The target is the bromodomain of human Sp110, a nuclear body protein. Its binding site is a mostly helical surface where aliphatic and aromatic side chains lie among charged ones.

Target sequence: SGSQQCHHVSKTLERQMQPQDQLIRDYGEPFQEAMWLDLVKERLITEMYTVAWFVRDMRLMFRNHKTFYKASDFGQVGLDLEAEFEKDLKDV

The binder is a 63-residue minibinder that meets this site with two helices.

Starting sequence: MSALEFLKKGVKSAIKYSELQIEIYEFIRESHGGLKKVAERRLAALNEIKENYKKILKKLEAQ

Computed backbone of the complex, before any changes:
Amino acid sequence: SGSQQCHHVSKTLERQMQPQDQLIRDYGEPFQEAMWLDLVKERLITEMYTVAWFVRDMRLMFRNHKTFYKASDFGQVGLDLEAEFEKDLKDV
Amino acid sequence: MSALEFLKKGVKSAIKYSELQIEIYEFIRESHGGLKKVAERRLAALNEIKENYKKILKKLEAQ
Repeated sequence: SGSQQCHHVSKTLERQMQPQDQLIRDYGEPFQEAMWLDLVKERLITEMYTVAWFVRDMRLMFRNHKTFYKASDFGQVGLDLEAEFEKDLKDV
Repeated sequence: MSALEFLKKGVKSAIKYSELQIEIYEFIRESHGGLKKVAERRLAALNEIKENYKKILKKLEAQ
């Protein structure tokens, strides 16, 4: 399960951020993950997306995830998802 | 692979990413009492977004 990964991610977050930055990150910052996912969803629903634009937005989502979670266990799961996405893209 | 097949796989990737985010915020909810209410609100938003992606996937699969 994710228990051990979750413990490691918590320790990584604490070490990477000063206390004030952690508070701002958790309370004052936009919920970027949901905003990005919702934006991609809305663009898919409206059918105004090209494949190229969808790829661009998905790449930005994965890059933002990597920037925040870096070498944590949750960061690695994100890298694995990105690699799978890029493999699928090569098959297009 | 067709553009449609790629879009199905891409939507599955978005669903998987939402599941990763849910796992992260479940961890935060259980591990950081001061952040519990924030985590609960984010989990509600993530679960709704995930369900919307599932609906999109079903529409794509019906084509």

All structures and binding outcomes here are computational estimates, and none has been measured. Each candidate is made from the running best, initially the starting sequence. Target residues are always labelled as such, and all others belong to the binder.

## Candidate 1: S13I+S31K

The predicted interaction between the target and the S13I+S31K variant benefits. In helix 1, S13 only grazes target M58 and F85, whereas I13 rests against both and reaches target L81 and E84. Position 31 has no stable contact before or after. Filling a greasy gap with isoleucine is the likely explanation, although neither mutation is tested alone. Both are carried forward.

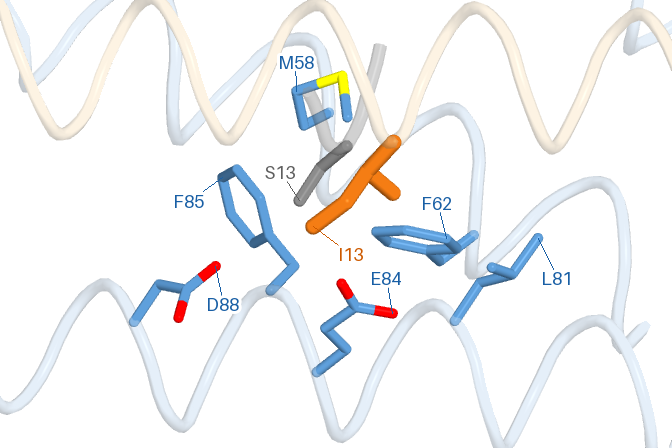
S13I beside target M58, L81, E84 and F85, with the old side chain gray, the new one orange and target residues blue. These views use one predicted model apiece and draw its polar contacts as dashes; the text follows the consensus of the predictions, so the two can differ.

## Candidate 2: R42E+Y53F

According to the prediction, the R42E+Y53F variant probably binds worse than the running best. In helix 2, R42 lies against target F31, and E42 adds a hydrogen bond to that residue's backbone and a contact with target P30. F53 keeps the tyrosine's contact with target L37 and adds target V40, K41 and L44. Although L7 loses target V51, the contacts mostly grow and do not explain the result. The pair is dropped.

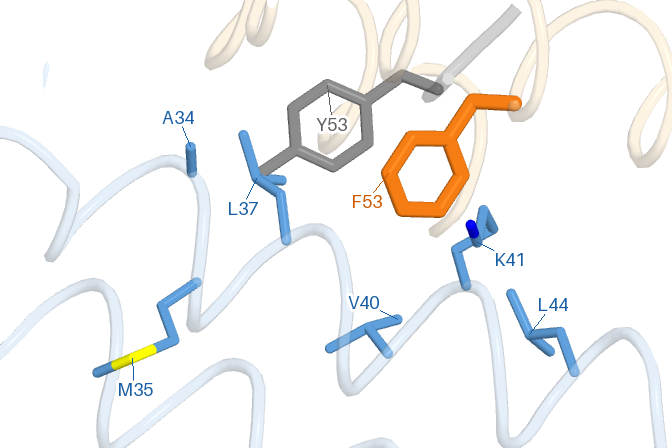
Y53F with target L37, V40, K41 and L44.

## Candidate 3: Y17T+I49Y

Y17T+I49Y leaves the design a far weaker binder in the prediction. Beforehand, Y17 in helix 1 lies against target M61, H65 and L81 and hydrogen-bonds to the histidine, while I49 in helix 2 only brushes target M35. The variant cannot be placed reliably on the target. Threonine is presumably too short to replace the tyrosine, but added bulk at 49 may also contribute. Neither mutation is kept.

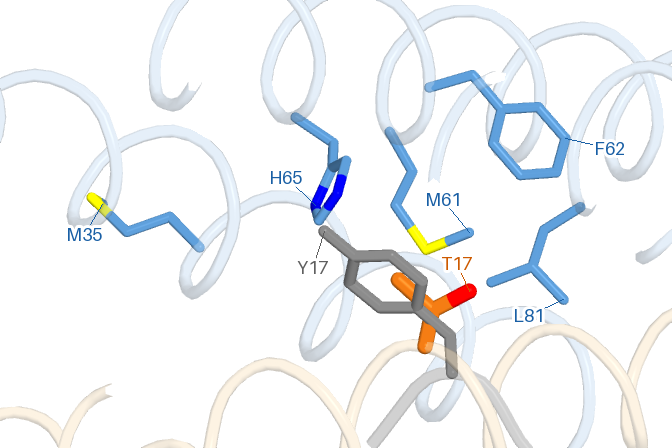
Y17T with target M61, H65 and L81.

## Candidate 4: L20M

Compared with the running best, L20M probably produces looser predicted binding. L20 in helix 1 touches target F74 and V77, and methionine trades the former for target H65. The whole binder shifts, making new contacts elsewhere but losing the salt bridge from K16 to target E84. Branched leucine may hold this arrangement better than flexible methionine does. L20 stays.

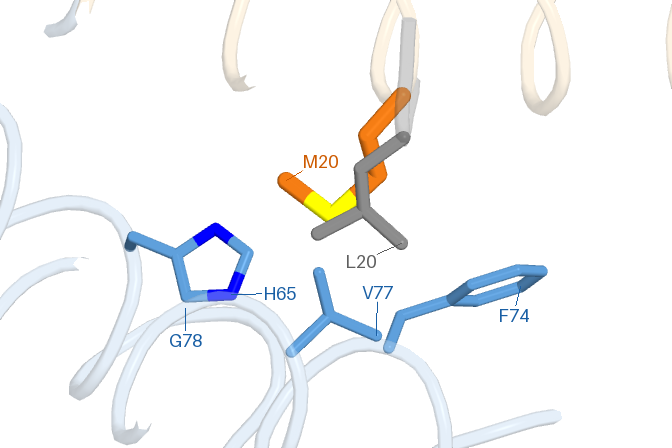
L20M with target H65, F74 and V77.

## Candidate 5: F6Y+A45T

For F6Y+A45T on this target, the prediction is a large impairment. F6 in helix 1 sits in a largely hydrophobic pocket formed by target V51, F54, V55, F85, D88, L89 and V92, while A45 in helix 2 has no regular partner. No trustworthy bound arrangement emerges for the variant. Burying a hydroxyl without a hydrogen-bond partner is costly, which makes Y6 the likelier cause. The pair is discarded.

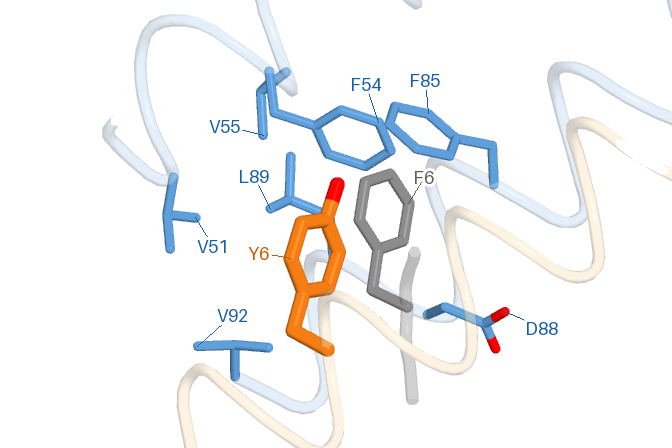
F6Y with target V51, F54, F85 and L89.

## Candidate 6: R42E

The modelled interaction between the target and the R42E variant probably suffers. Position 42 exchanges its contact with target F31 for one with target P30, and L7 again loses target V51. Arginine may suit the aromatic ring better than glutamate does in this setting. R42E could therefore account for candidate 2 without any harm from Y53F. The running best is unchanged.

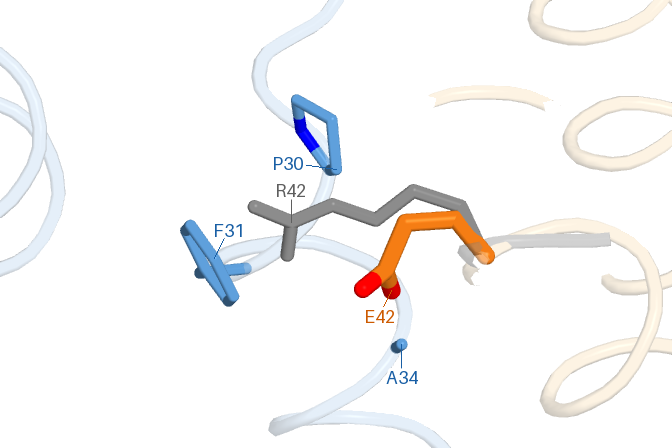
R42E with target P30, F31 and A34, the old binder overlaid on the new pose.

## Candidate 7: F6Y+K59I

According to the prediction, the F6Y+K59I variant binds far worse than the running best. K59 in helix 2 has no lasting target contact to lose, and again the variant has no dependable placement. The same result with a different companion mutation strengthens the inference that the pocket around F6 tolerates a hydroxyl poorly. Neither mutation goes forward.

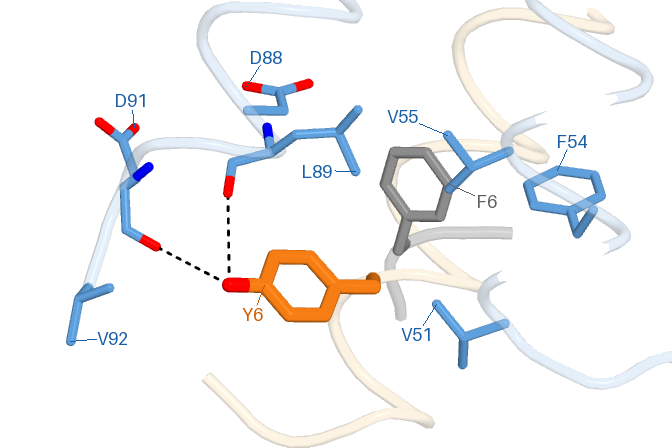
F6Y with target V51, V55, L89 and V92.

## Candidate 8: N52D+Y53F

N52D+Y53F leaves the design a stronger predicted binder. N52 has no consistent partner, but D52 forms a salt bridge with target K41. Next to it in helix 2, F53 extends its contacts from target L37 to target V40, K41 and L44. Lysine offers both a charged tip and a hydrocarbon stem, so an acid beside a nonpolar ring plausibly suits this patch. The contributions cannot be separated, and both mutations join the running best.

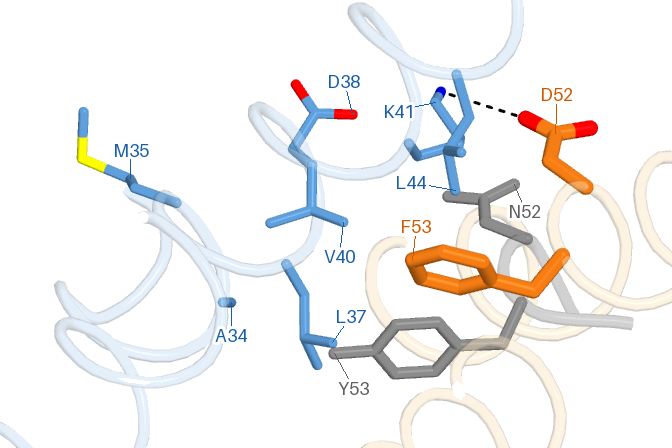
N52D+Y53F with target L37, V40, K41 and L44.

## Candidate 9: F53W+I56Y

Compared with the running best, F53W+I56Y produces roughly equivalent computed binding. W53 retains the phenylalanine's partners and adds a hydrogen bond to the backbone of target L37. One turn along helix 2, Y56 keeps target L44 and I45 but loses target K41. Elsewhere, F6 loses target F54. Gains and losses from the larger rings may cancel, and F53 and I56 stay.

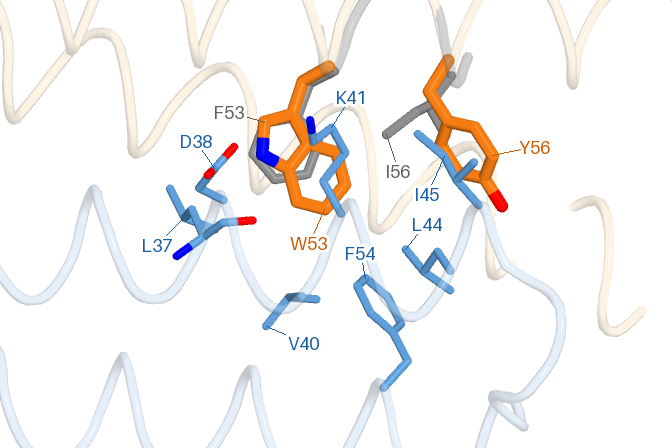
F53W+I56Y with target L37, K41, L44 and I45.

## Candidate 10: H32D

H32D on this target is a predicted wash. H32, in the loop between the helices, has no persistent contact at this stage. D32 touches target I24, while I56 loses target L44. A carboxylate presumably gains little from a hydrophobic neighbour, so a new contact need not be a useful one. The mutation is not kept.

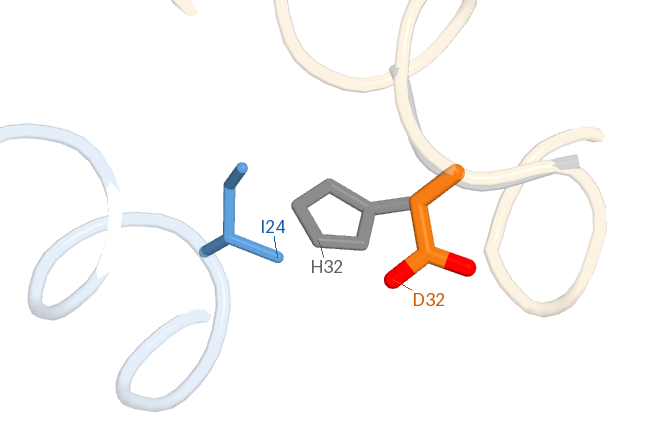
H32D with target I24, the old binder overlaid on the new pose.

## Candidate 11: A14L

The computed interaction between the target and the A14L variant benefits. A14 in helix 1 scarcely reaches target L37 and M58, whereas leucine nestles among target V40, F54, M58 and M61. V11 also picks up target L44, although F53 and I56 each give up some contact. This mutation is tested alone, so the gain belongs to it, most likely because it fills a hydrophobic hollow. L14 is carried forward.

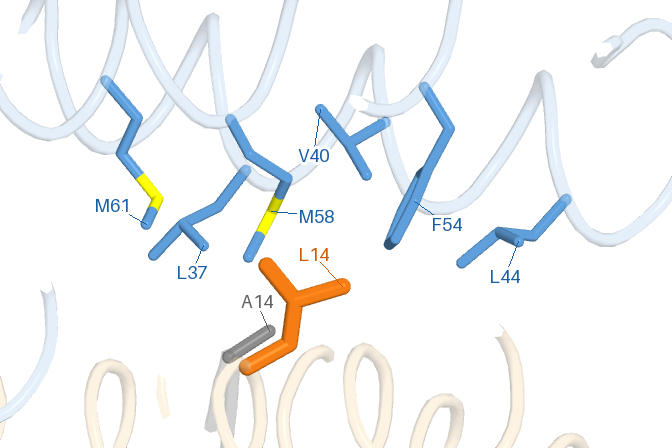
A14L with target V40, F54, M58 and M61.

## Candidate 12: A3L+G10M

According to the prediction, the A3L+G10M variant binds about as well as the running best. In helix 1, position 3 stays at the fringe of target V51. G10 makes only marginal contact, while M10 reaches target F54, F85 and D88. However, F6 loses target V51, F54 and V55, which suggests that methionine competes with it for space. Neither mutation is retained.

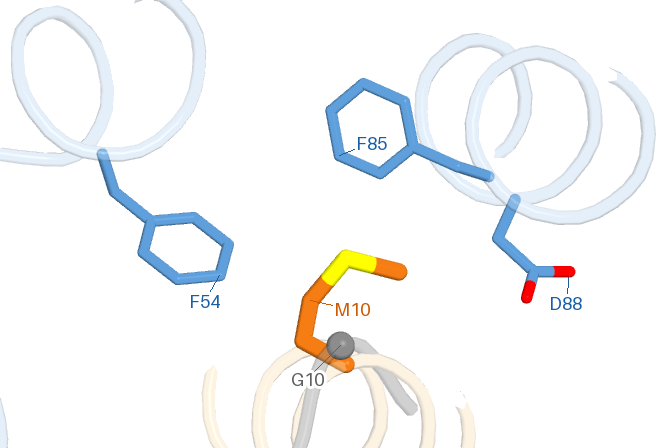
G10M with target F54, F85 and D88.

## Candidate 13: F6I+R41S

F6I+R41S is expected to leave the design a slightly weaker binder. Of the phenylalanine's partners, I6 keeps only target V51 and L89, and M1 loses its backbone hydrogen bond to target D91. Position 41 in helix 2 has no firm contact either way. Isoleucine seems to underfill the pocket while preserving its nonpolar character, which would explain a milder penalty than in the tyrosine variants. The pair is dropped.

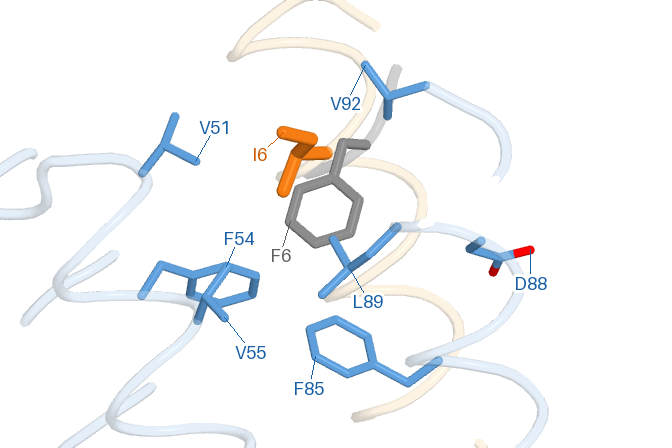
F6I with target V51, F54, F85 and L89.

## Candidate 14: K9I+Y25V

Compared with the running best, K9I+Y25V produces looser modelled binding. Both positions are in helix 1. I9 still touches target D88 but offers the acid no positive charge, and M1 loses its contact with that residue. Y25 only skims target G28, whereas V25 meets target Y27. Lost charge complementarity is a possible cause, though the contacts do not settle it. Neither mutation is kept.

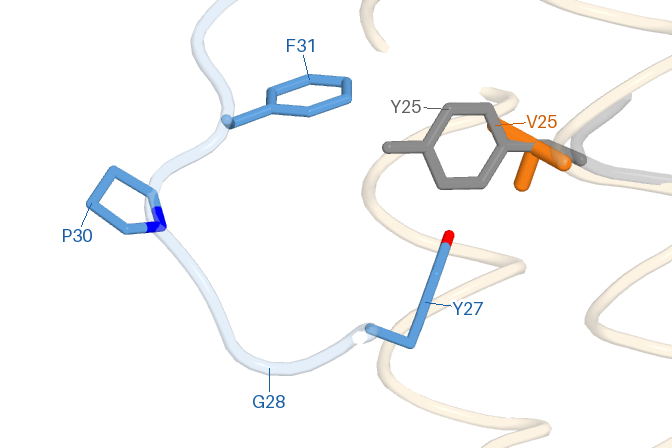
Y25V with target Y27, G28, P30 and F31.

## Candidate 15: F27D+R42E

For F27D+R42E on this target, the prediction is little change. Position 27 in helix 1 contacts target F74 with either side chain. R42 has no stable partner in this running best, while E42 touches target F31 and hydrogen-bonds to the backbone of target F31, E33 and A34. The effect of glutamate may thus depend on the surrounding design, or the mutations may offset each other. The running best stands.

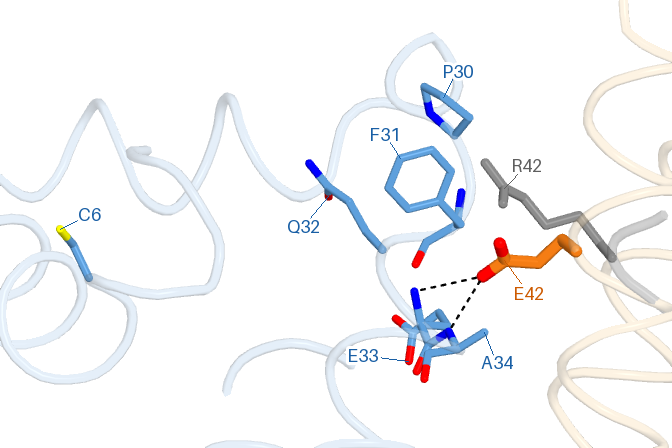
R42E with target F31, E33 and A34.

## Candidate 16: L14W+H32T

The predicted interaction between the target and the L14W+H32T variant suffers. W14 keeps the leucine's partners and adds target W36 and L37, but F6 loses target F54 and L7 loses target L44. In the loop, T32 keeps the contact H32 now has with target L23 and adds target Q20. Tryptophan may overfill the hollow and displace its neighbours, though T32 could share responsibility. The pair is discarded.

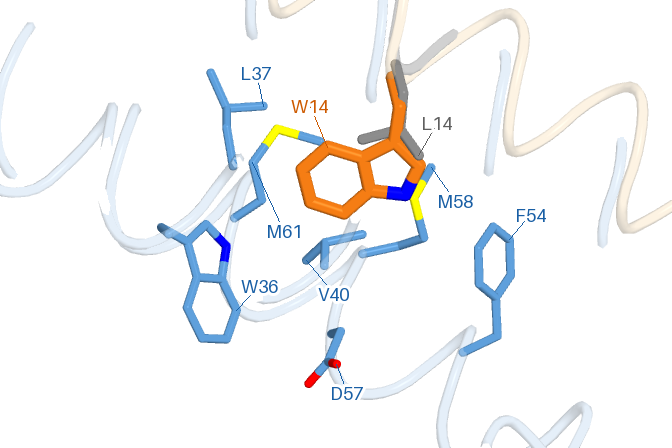
L14W with target W36, L37, V40, F54, M58 and M61.

## What the target wants

The best design overall is candidate 11, which carries S13I+A14L+S31K+N52D+Y53F. It is predicted to bind far better than the starting sequence, and its interface is modelled with confidence.

Final sequence: MSALEFLKKGVKILIKYSELQIEIYEFIREKHGGLKKVAERRLAALNEIKEDFKKILKKLEAQ

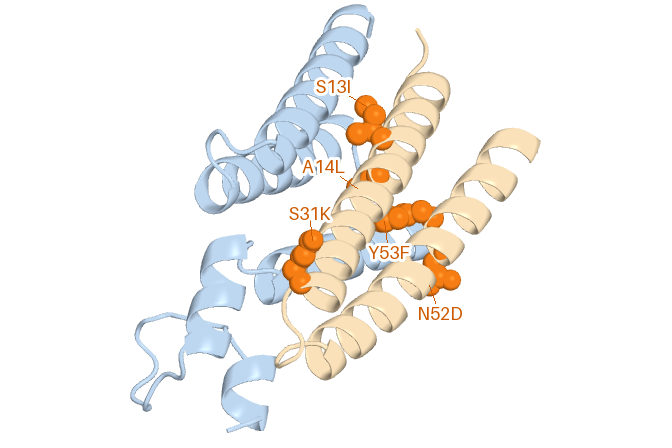
The final complex, with the target pale blue, the binder pale orange and side chains that differ from the start as orange spheres.

The predictions favor a closely fitted hydrophobic face on helix 1. Phenylalanine at 6 occupies the pocket around target F54, F85 and L89, isoleucine at 13 covers target M58 and F85, and leucine at 14 sits among target V40, F54, M58 and M61. Farther along, the favored design keeps tyrosine at 17, hydrogen-bonded to target H65, and leucine at 20 against target V77.

On helix 2, the predictions favor an aromatic ring at 53 near target L37 and L44, together with aspartate at 52 paired with target K41, while I56 covers target L44 and I45. Charges also match on helix 1, where K9 lies beside target D88 and K16 forms a salt bridge with target E84. K31 has no evident role at the interface.

The predictions argue most strongly against the variants with tyrosine at 6 or with Y17T+I49Y. They also disfavor the pairs that put tryptophan at 14 or remove the charge at 9, slightly disfavor the pair with isoleucine at 6, and probably disfavor methionine at 20. Glutamate at 42 appears in no improved variant, and the pairs adding bulk at 3 and 10 or at 53 and 56 bring no gain. A larger side chain seems to help predicted binding where there is a nonpolar gap to fill and F6 can stay seated in its pocket.